Interviewer: The target is the CFEM domain of PGA10, a GPI-anchored hemophore from Candida albicans: NAYTAYPSVAKTASINGFADKIYDQLPECAKECVKQSTSNTPCPYWDTGCLCVMPQFGGAIGDCVAKNCKGKEVDSVESLATSICSSAGVGEPYWMIPSSVSDALAKAANAA

The starting binder is an antibody Fv: VH: QITLKESGPTLVKPTQTLTLTCTVSGFSLEDSGVHWIRQPPGKALEWLGVILWNGRKFYNAAFMSRLTITKDNSKNQVVLTMNNMDPVDTATYYCARGTYGPPEEFYWGQGTLVTVSS VL: DIQMTQSPSSLSASVGDRVTITCKASQDILKALAWYQQKPGKAPKLLIYDASKRHTGVPDRFSGSGYGTDFTFTISSLQPEDIATYFCQQEWSILLTFGQGTKLEIK

Backbone model:
Amino acid sequence: NAYTAYPSVAKTASINGFADKIYDQLPECAKECVKQSTSNTPCPYWDTGCLCVMPQFGGAIGDCVAKNCKGKEVDSVESLATSICSSAGVGEPYWMIPSSVSDALAKAANAA
Amino acid sequence: QITLKESGPTLVKPTQTLTLTCTVSGFSLEDSGVHWIRQPPGKALEWLGVILWNGRKFYNAAFMSRLTITKDNSKNQVVLTMNNMDPVDTATYYCARGTYGPPEEFYWGQGTLVTVSS
Amino acid sequence: DIQMTQSPSSLSASVGDRVTITCKASQDILKALAWYQQKPGKAPKLLIYDASKRHTGVPDRFSGSGYGTDFTFTISSLQPEDIATYFCQQEWSILLTFGQGTKLEIK
């Protein structure tokens, strides 16, 4: 873990700082996908902005979504992820994921 | 045209602090992160750390006790500071711009050799 | 951290030979793997990204394949100018890690 200091933020997350913000709005196919472990990141599990910039975290979620969701379900997840990362102060592309996962999501979104 | 250039001393004595500056052009430090990576002569590349566009910093656990990365967005500069240098720290030091998303290549500086010897 | 184990560490081959180098990741990284060529005194040069995509201007003799944890880099017909060290890099984690490299020589 390369994280040398944790931000001074209130601990309010029950799943993780990414999932908690959008869980109830997610399509059913994505709800288990957002429960990814944060332990392979230097982020505190409650830190939304930190998790948004961790491609290993966003990539695991995106890979799961691409495999379990299709069409508008994928669009909904991407819209929710963009929204919460933007709200956490993360600029474009808002939700950092590896290019191979981005490709997989685009393919799944176009599946009817 | 994206460029990165490392500058600083080429010779450092043991126990001294190394300070290297990465000067960037062709992109904004407000939009991209910059990594520091080193390569001892004849050995593998070692990732040292990164400073992201939002100022968040992440360091390799092996170096975090003596490593600091800072930046000045207005000067297009990222600064690596490494305390208590030892001859084993002799290496070529690179800064590199990395993004995640579209298949964008990792843009490397030319590197600067730092020799640590008495 | 994701550890990248590369083999062989050195390789000697003749012009025209097919050269194969492998890289194994300590965890599933899907296709998030790059291959680099590095010549003495120079910064690394990207050859392959996303496991199998050639970077612009890279000759067809260079190719990559793999998914998950096991990746292969191939030079289909070795040329004299291919003398270099080759290494993989995982593109999965922001905490970057690299293979130890394969030094390629012409016999």

Where do they meet?

Designer: All structures and binding outcomes here are computed rather than measured. H: and L: mark the binder's heavy and light chains, target residues have no prefix, and numbering is sequential along each chain.

CDR-H2 covers a largely hydrophobic patch, with H:L52 against V53, H:W53 against V53, V90 and M96, and H:F58 among Y3, P42, C50 and M54. In CDR-L3, L:W92 lies across Q56, G59, A60 and P98. Salt bridges join H:R56 to D47 and L:K53 to D103. Each trial is compared with the baseline, the best design so far.

Interviewer: Does binding get worse or better with L:A32I+L:I94V?

Designer: Probably worse, by the prediction, so the baseline stays. L:I32 in CDR-L1 gains contact with P98. L:V94 in CDR-L3 still meets M54 and P55 but loses its backbone hydrogen bond to Q56, and CDR-L2 loses its links to S99 and D103. Neither replacement can be blamed alone.

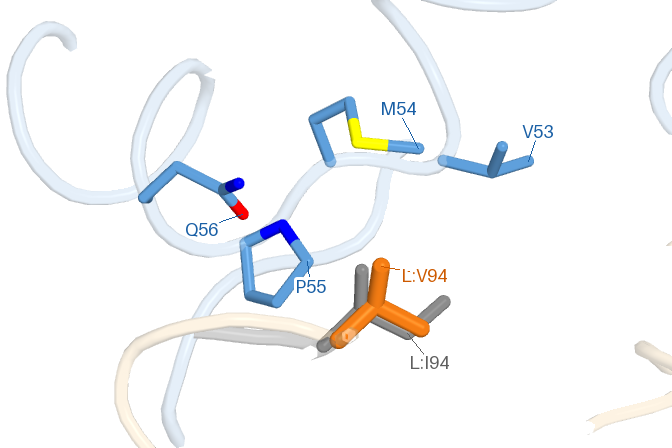
L:I94V beside M54, P55 and Q56, with the old side chain gray, the new one orange and target residues blue. Here and below, any dashes link polar atoms that lie close in one sampled model; the text counts only contacts that most of the models share.

Interviewer: What's the verdict on H:R56Y+L:S93N?

Designer: Neutral. Predicted binding is about unchanged, and the pair is set aside. In CDR-H2, tyrosine gives up the D47 salt bridge, hydrogen-bonds to Y6 instead of Y3, and spreads over G49, C50 and V53, perhaps an even trade. In CDR-L3, asparagine bonds to Q56 just as serine does.

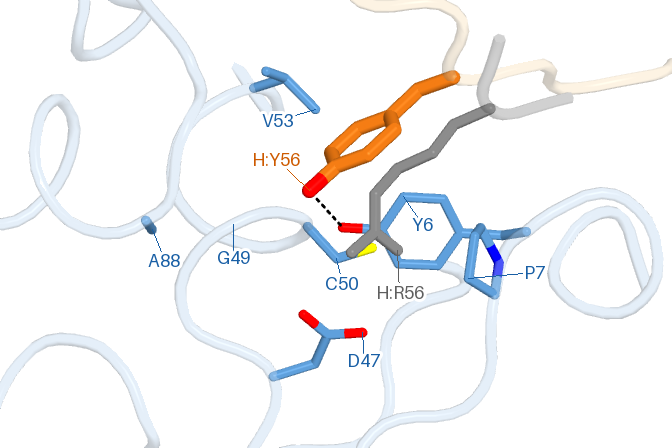
H:R56Y near Y6, D47, G49, C50 and V53.

Interviewer: Is H:D31K+H:R56Y going to bind worse?

Designer: No, it is predicted to bind better, and both replacements enter the baseline. H:Y56 again exchanges the salt bridge for broader packing, while H:W53 gains hydrogen bonds to the backbone of G91 and E92. Neither residue at H:31, in CDR-H1, makes a lasting contact. A positive charge may suit the neighbourhood of acidic E92, but this trial doesn't isolate that effect.

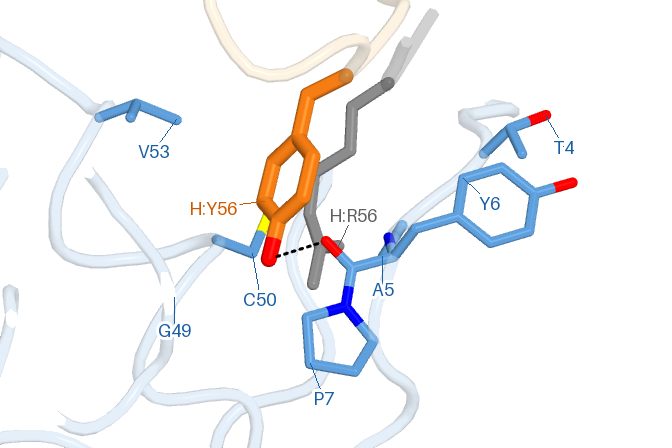
H:R56Y with Y6, G49, C50 and V53.

Interviewer: Is binding worse or better with H:F58L+L:L30K?

Designer: Far worse, the prediction says, and both are dropped. In the baseline, H:F58 nestles among Y3, P42, C50, V53 and M54, and L:L30 in CDR-L1 touches D63. The variant can't be placed reliably on the target, so its contacts are unknown. Losing the aromatic ring is a plausible cause, though the lysine may contribute.

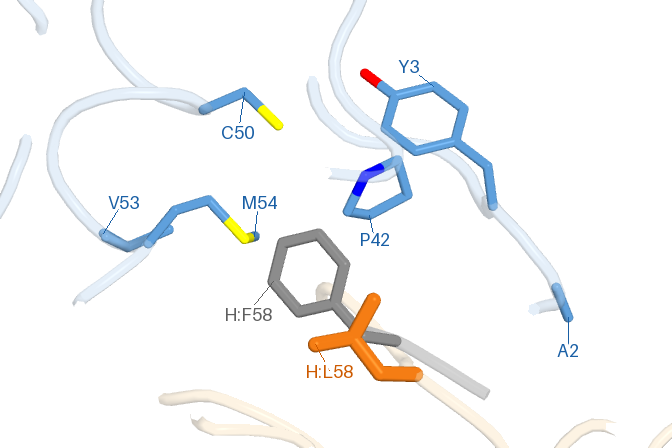
H:F58L amid Y3, P42, C50 and M54.

Interviewer: What's the verdict on H:G101K+H:P102R?

Designer: Favourable: computed binding improves slightly, and both carry forward. Neither original CDR-H3 residue has a stable contact. H:K101 now runs along P93 and I97 and hydrogen-bonds to the backbone of P93 and W95, which suits a long hydrocarbon stem ending in an amine. H:R102 only grazes S99, but its neighbours H:Y100 and H:P103 now engage that serine.

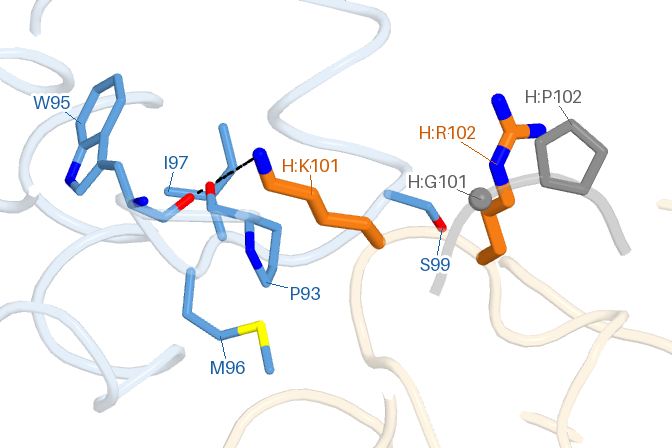
H:G101K+H:P102R near P93, W95, I97 and S99, with the old binder laid onto the new pose.

Interviewer: Will L:Q27L bind the target worse?

Designer: No, about equally in the prediction, so the baseline holds. This CDR-L1 glutamine only brushes N40, and leucine finds no steady partner. The position seems too peripheral to matter much.

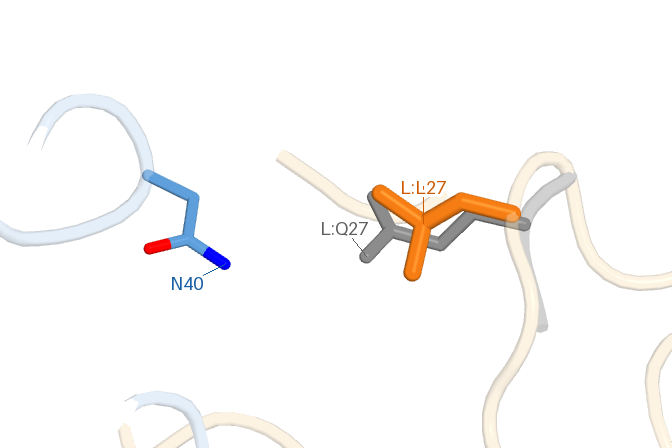
L:Q27L near N40.

Interviewer: Can you tell me whether H:N54P makes binding worse or better?

Designer: Slightly better, as modelled, and it joins the baseline. Asparagine hardly reaches V53 and V90, whereas proline rests against both. H:K31 also gains a salt bridge with E92, and H:W53 and H:Y56 gain bonds to the target's backbone. Proline's nonpolar ring suits the valines and may also steady CDR-H2.

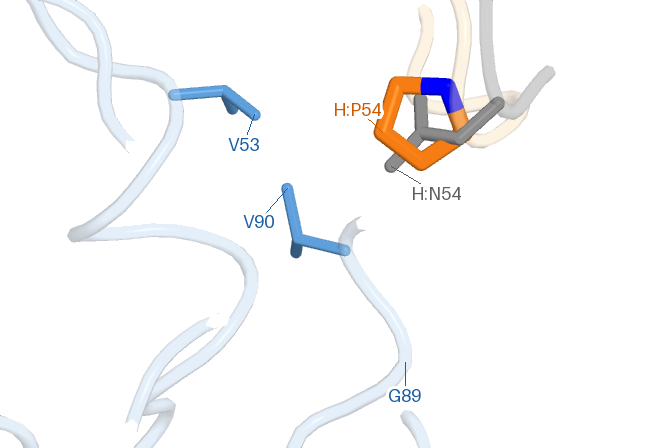
H:N54P beside V53, G89 and V90.

Interviewer: What's the verdict on H:W53L+L:K53H?

Designer: Unfavourable, with weaker predicted binding, so neither stays. Tryptophan spans V53, V90, E92, P93 and M96 and bonds to the target's backbone, while leucine reaches only G91. In CDR-L2, histidine loses the salt bridge to D103. Either loss could matter.

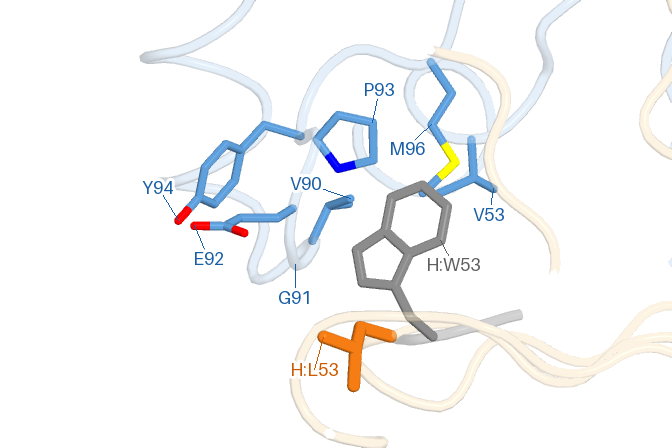
H:W53L with V53, V90, G91, E92 and M96.

Interviewer: Is H:W53L alone going to bind worse?

Designer: Yes, it is expected to, and the baseline keeps tryptophan. Leucine again meets only G91, and the bridge from H:K31 to E92 again disappears. So this replacement is costly even with L:K53 intact. Hydrophobicity alone seems insufficient here: leucine lacks both the breadth of the indole ring and its hydrogen-bond donor.

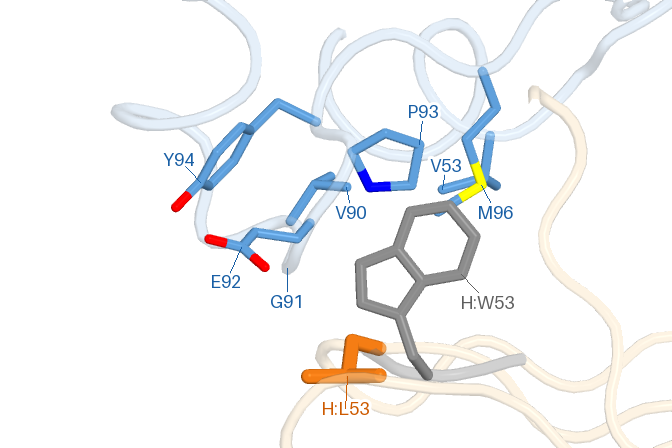
H:W53L beside V53, M96 and the loop from V90 to Y94.

Interviewer: Does L:E91L leave binding worse or better?

Designer: Slightly better, by the computation, and it is kept. This CDR-L3 glutamate has no steady target contact, and leucine merely skims P98, so the contacts don't explain the gain. Removing a charge near a nonpolar surface is one possibility.

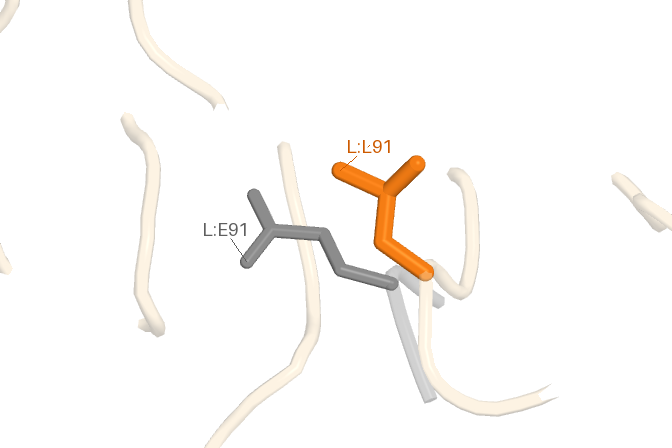
L:E91L, with no target residue close enough to be drawn.

Interviewer: And the verdict on L:L95Q?

Designer: Neutral. Modelled binding is much the same, so leucine stays. It scarcely reaches N1 from CDR-L3, whereas glutamine hydrogen-bonds to Q56. A new bond needn't bring a net gain, perhaps because the amide must give up bonds to water to form it.

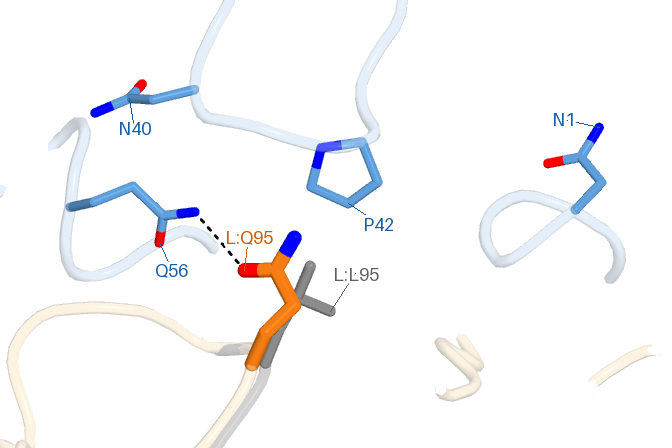
L:L95Q near N1, N40, P42 and Q56.

Interviewer: Is H:Y56N+H:K101L going to bind worse?

Designer: No, about equally, according to the prediction, and the baseline stands. Asparagine retains only faint contact with the tyrosine's partners Y3, C50 and V53, and leucine loses the lysine's bonds to P93 and W95. A new backbone bond between H:K57 and T4 may compensate, or the lost contacts may be worth less than they appear.

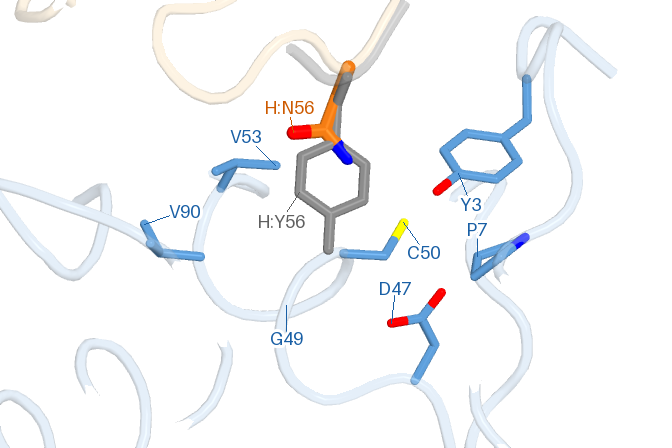
H:Y56N near Y3, G49, C50 and V53.

Interviewer: Worse or better with H:L52F+H:F58Q?

Designer: Far worse in the prediction, so both are discarded. H:F52, though larger than leucine, loses contact with V53. H:Q58 bonds to Y3 but leaves P42, C50 and M54, and H:W53 comes away from V53 and V90. The hydrophobic fit of CDR-H2 appears disrupted, whether by added bulk, added polarity or both.

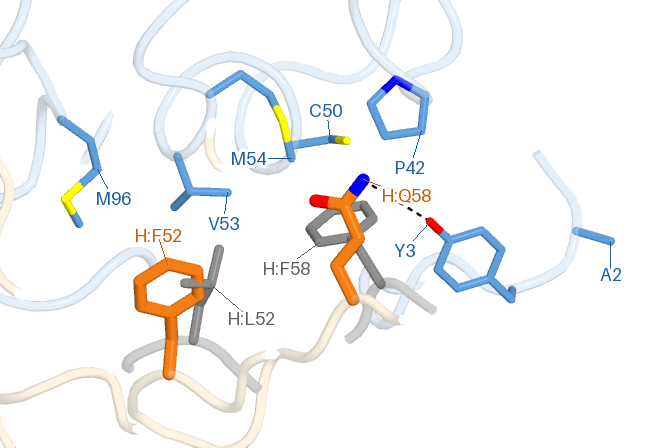
H:L52F+H:F58Q with Y3, P42, C50, V53 and M54.

Interviewer: What's the verdict on H:Y56R?

Designer: Neutral, with predicted binding essentially unchanged, so tyrosine remains. Arginine restores the D47 salt bridge and still lies against G49 and C50, but gives up Y3 and V53. Both chemistries seem acceptable, which hints that the earlier gain from H:D31K+H:R56Y owes something to the lysine.

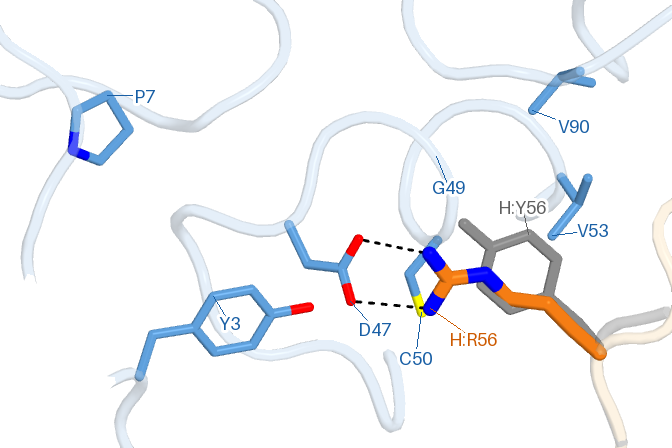
H:Y56R beside Y3, D47, G49 and C50.

Interviewer: Will H:Y56Q+H:F58Y bind worse?

Designer: Yes, worse as computed, and neither is kept. H:Q56 trades contact with Y3 and C50 for Y6 and a bond to the G49 backbone. H:Y58 keeps the phenylalanine's partners and adds a hydrogen bond to Y6, while L:W92 loses A60. Since H:56 tolerates other residues, the added hydroxyl beside a nonpolar patch is a suspect, but the contacts don't settle it.

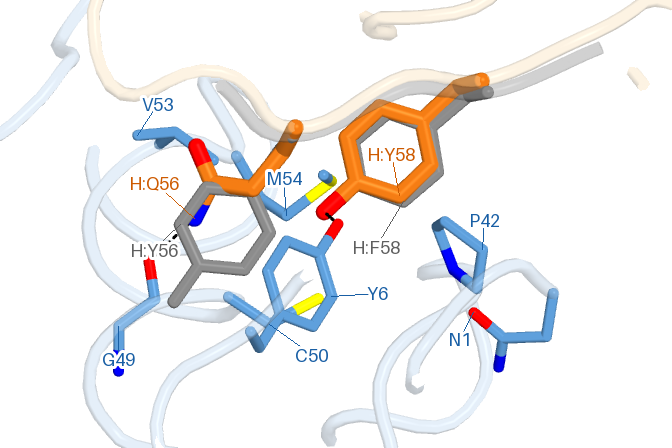
H:Y56Q+H:F58Y among Y6, P42, G49, C50 and M54.

Interviewer: Does binding get worse or better with H:Y56V+L:D50I?

Designer: It is predicted to get far worse, leaving the baseline as it is. The short valine touches Y3 but not G49, C50 or V53. In CDR-L2, isoleucine meets S100 and removes a negative charge near D103, but forfeits the hydrogen bond to S99. H:W53 also slips off V53 and V90. Any relief of charge repulsion seems outweighed by the combined losses.

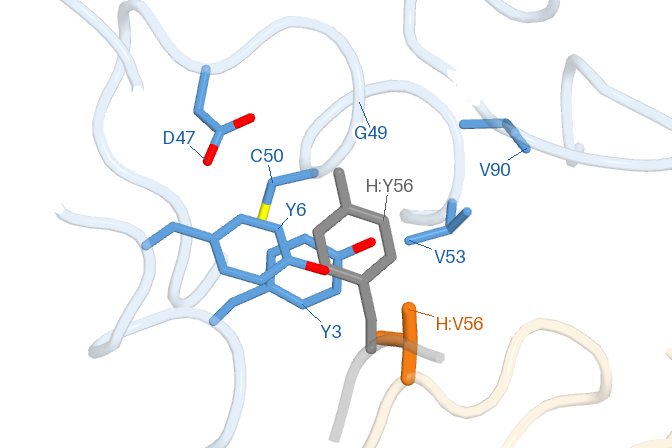
H:Y56V near Y3, G49, C50 and V53.

Interviewer: What's the verdict on H:Y100L?

Designer: Neutral. Expected binding hardly moves, and tyrosine stays. Leucine loses M96 but keeps the contact with P55 and the backbone-to-backbone bond with S99. That bond needs no particular side chain, which may be why this CDR-H3 position can do without a ring.

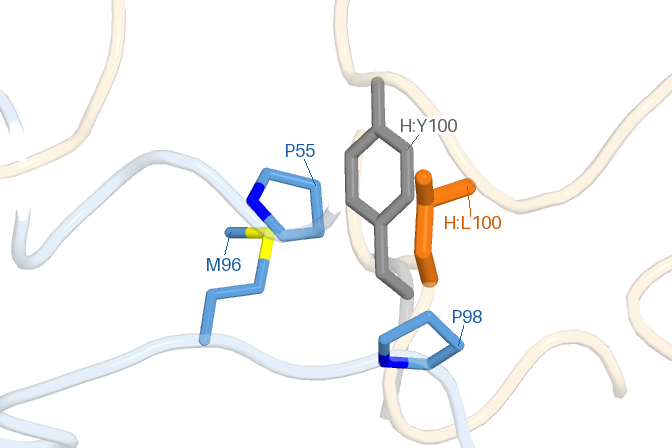
H:Y100L beside P55, M96 and P98.

Interviewer: Is H:P54G+L:W92S going to bind worse?

Designer: Yes, far worse by the prediction, and both are rejected. Serine preserves the backbone bond to Q56 but loses the tryptophan's whole footprint on Q56, G59, A60 and P98. Glycine bonds to Y6 through its backbone but leaves V53 and V90. Nonpolar contact disappears on both chains, so the cost can't be assigned to either alone.

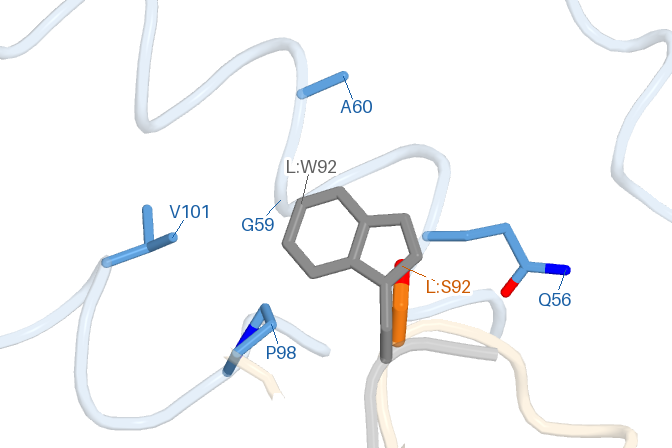
L:W92S with Q56, G59, A60 and P98.

Interviewer: Which design is best overall?

Designer: The one carrying H:D31K+H:N54P+H:R56Y+H:G101K+H:P102R+L:E91L. It is predicted to bind far better than the start, with a confidently modelled interface. Its sequence is: VH: QITLKESGPTLVKPTQTLTLTCTVSGFSLEKSGVHWIRQPPGKALEWLGVILWPGYKFYNAAFMSRLTITKDNSKNQVVLTMNNMDPVDTATYYCARGTYKRPEEFYWGQGTLVTVSS VL: DIQMTQSPSSLSASVGDRVTITCKASQDILKALAWYQQKPGKAPKLLIYDASKRHTGVPDRFSGSGYGTDFTFTISSLQPEDIATYFCQQLWSILLTFGQGTKLEIK

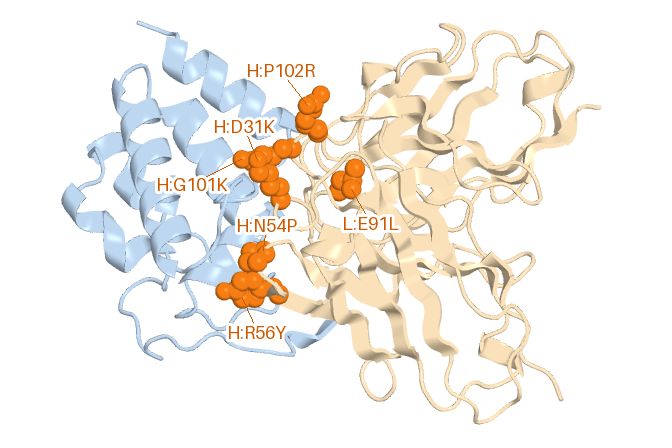
The whole final complex, with the target pale blue, the binder pale orange and side chains that differ from the start as orange spheres.

Interviewer: What does this target want from a binder?

Designer: The predictions favour large aromatic side chains on its nonpolar surfaces. The clearest case is H:W53, which covers V53, V90 and M96 while bonding to the backbone of G91 and E92. H:F58 over P42, C50 and M54, and L:W92 over G59, A60 and P98, also appear to carry the interface, though that evidence comes from paired replacements.

Around them, the predictions favour proline at H:54 against the valines and leucine over glutamate at L:91. Lysine at H:31, facing E92, and the basic pair H:K101 and H:R102 come with gains, although their separate shares are unknown. There is latitude at L:27, L:95 and H:100, and H:56 takes tyrosine or arginine about equally.

They argue against shrinking the aromatic anchors, and suggest caution over polar groups at H:58, extra bulk at H:52, and combinations that sacrifice the bonds from L:D50 to S99 or L:I94 to Q56. An added hydrogen bond alone is no assurance of better predicted binding.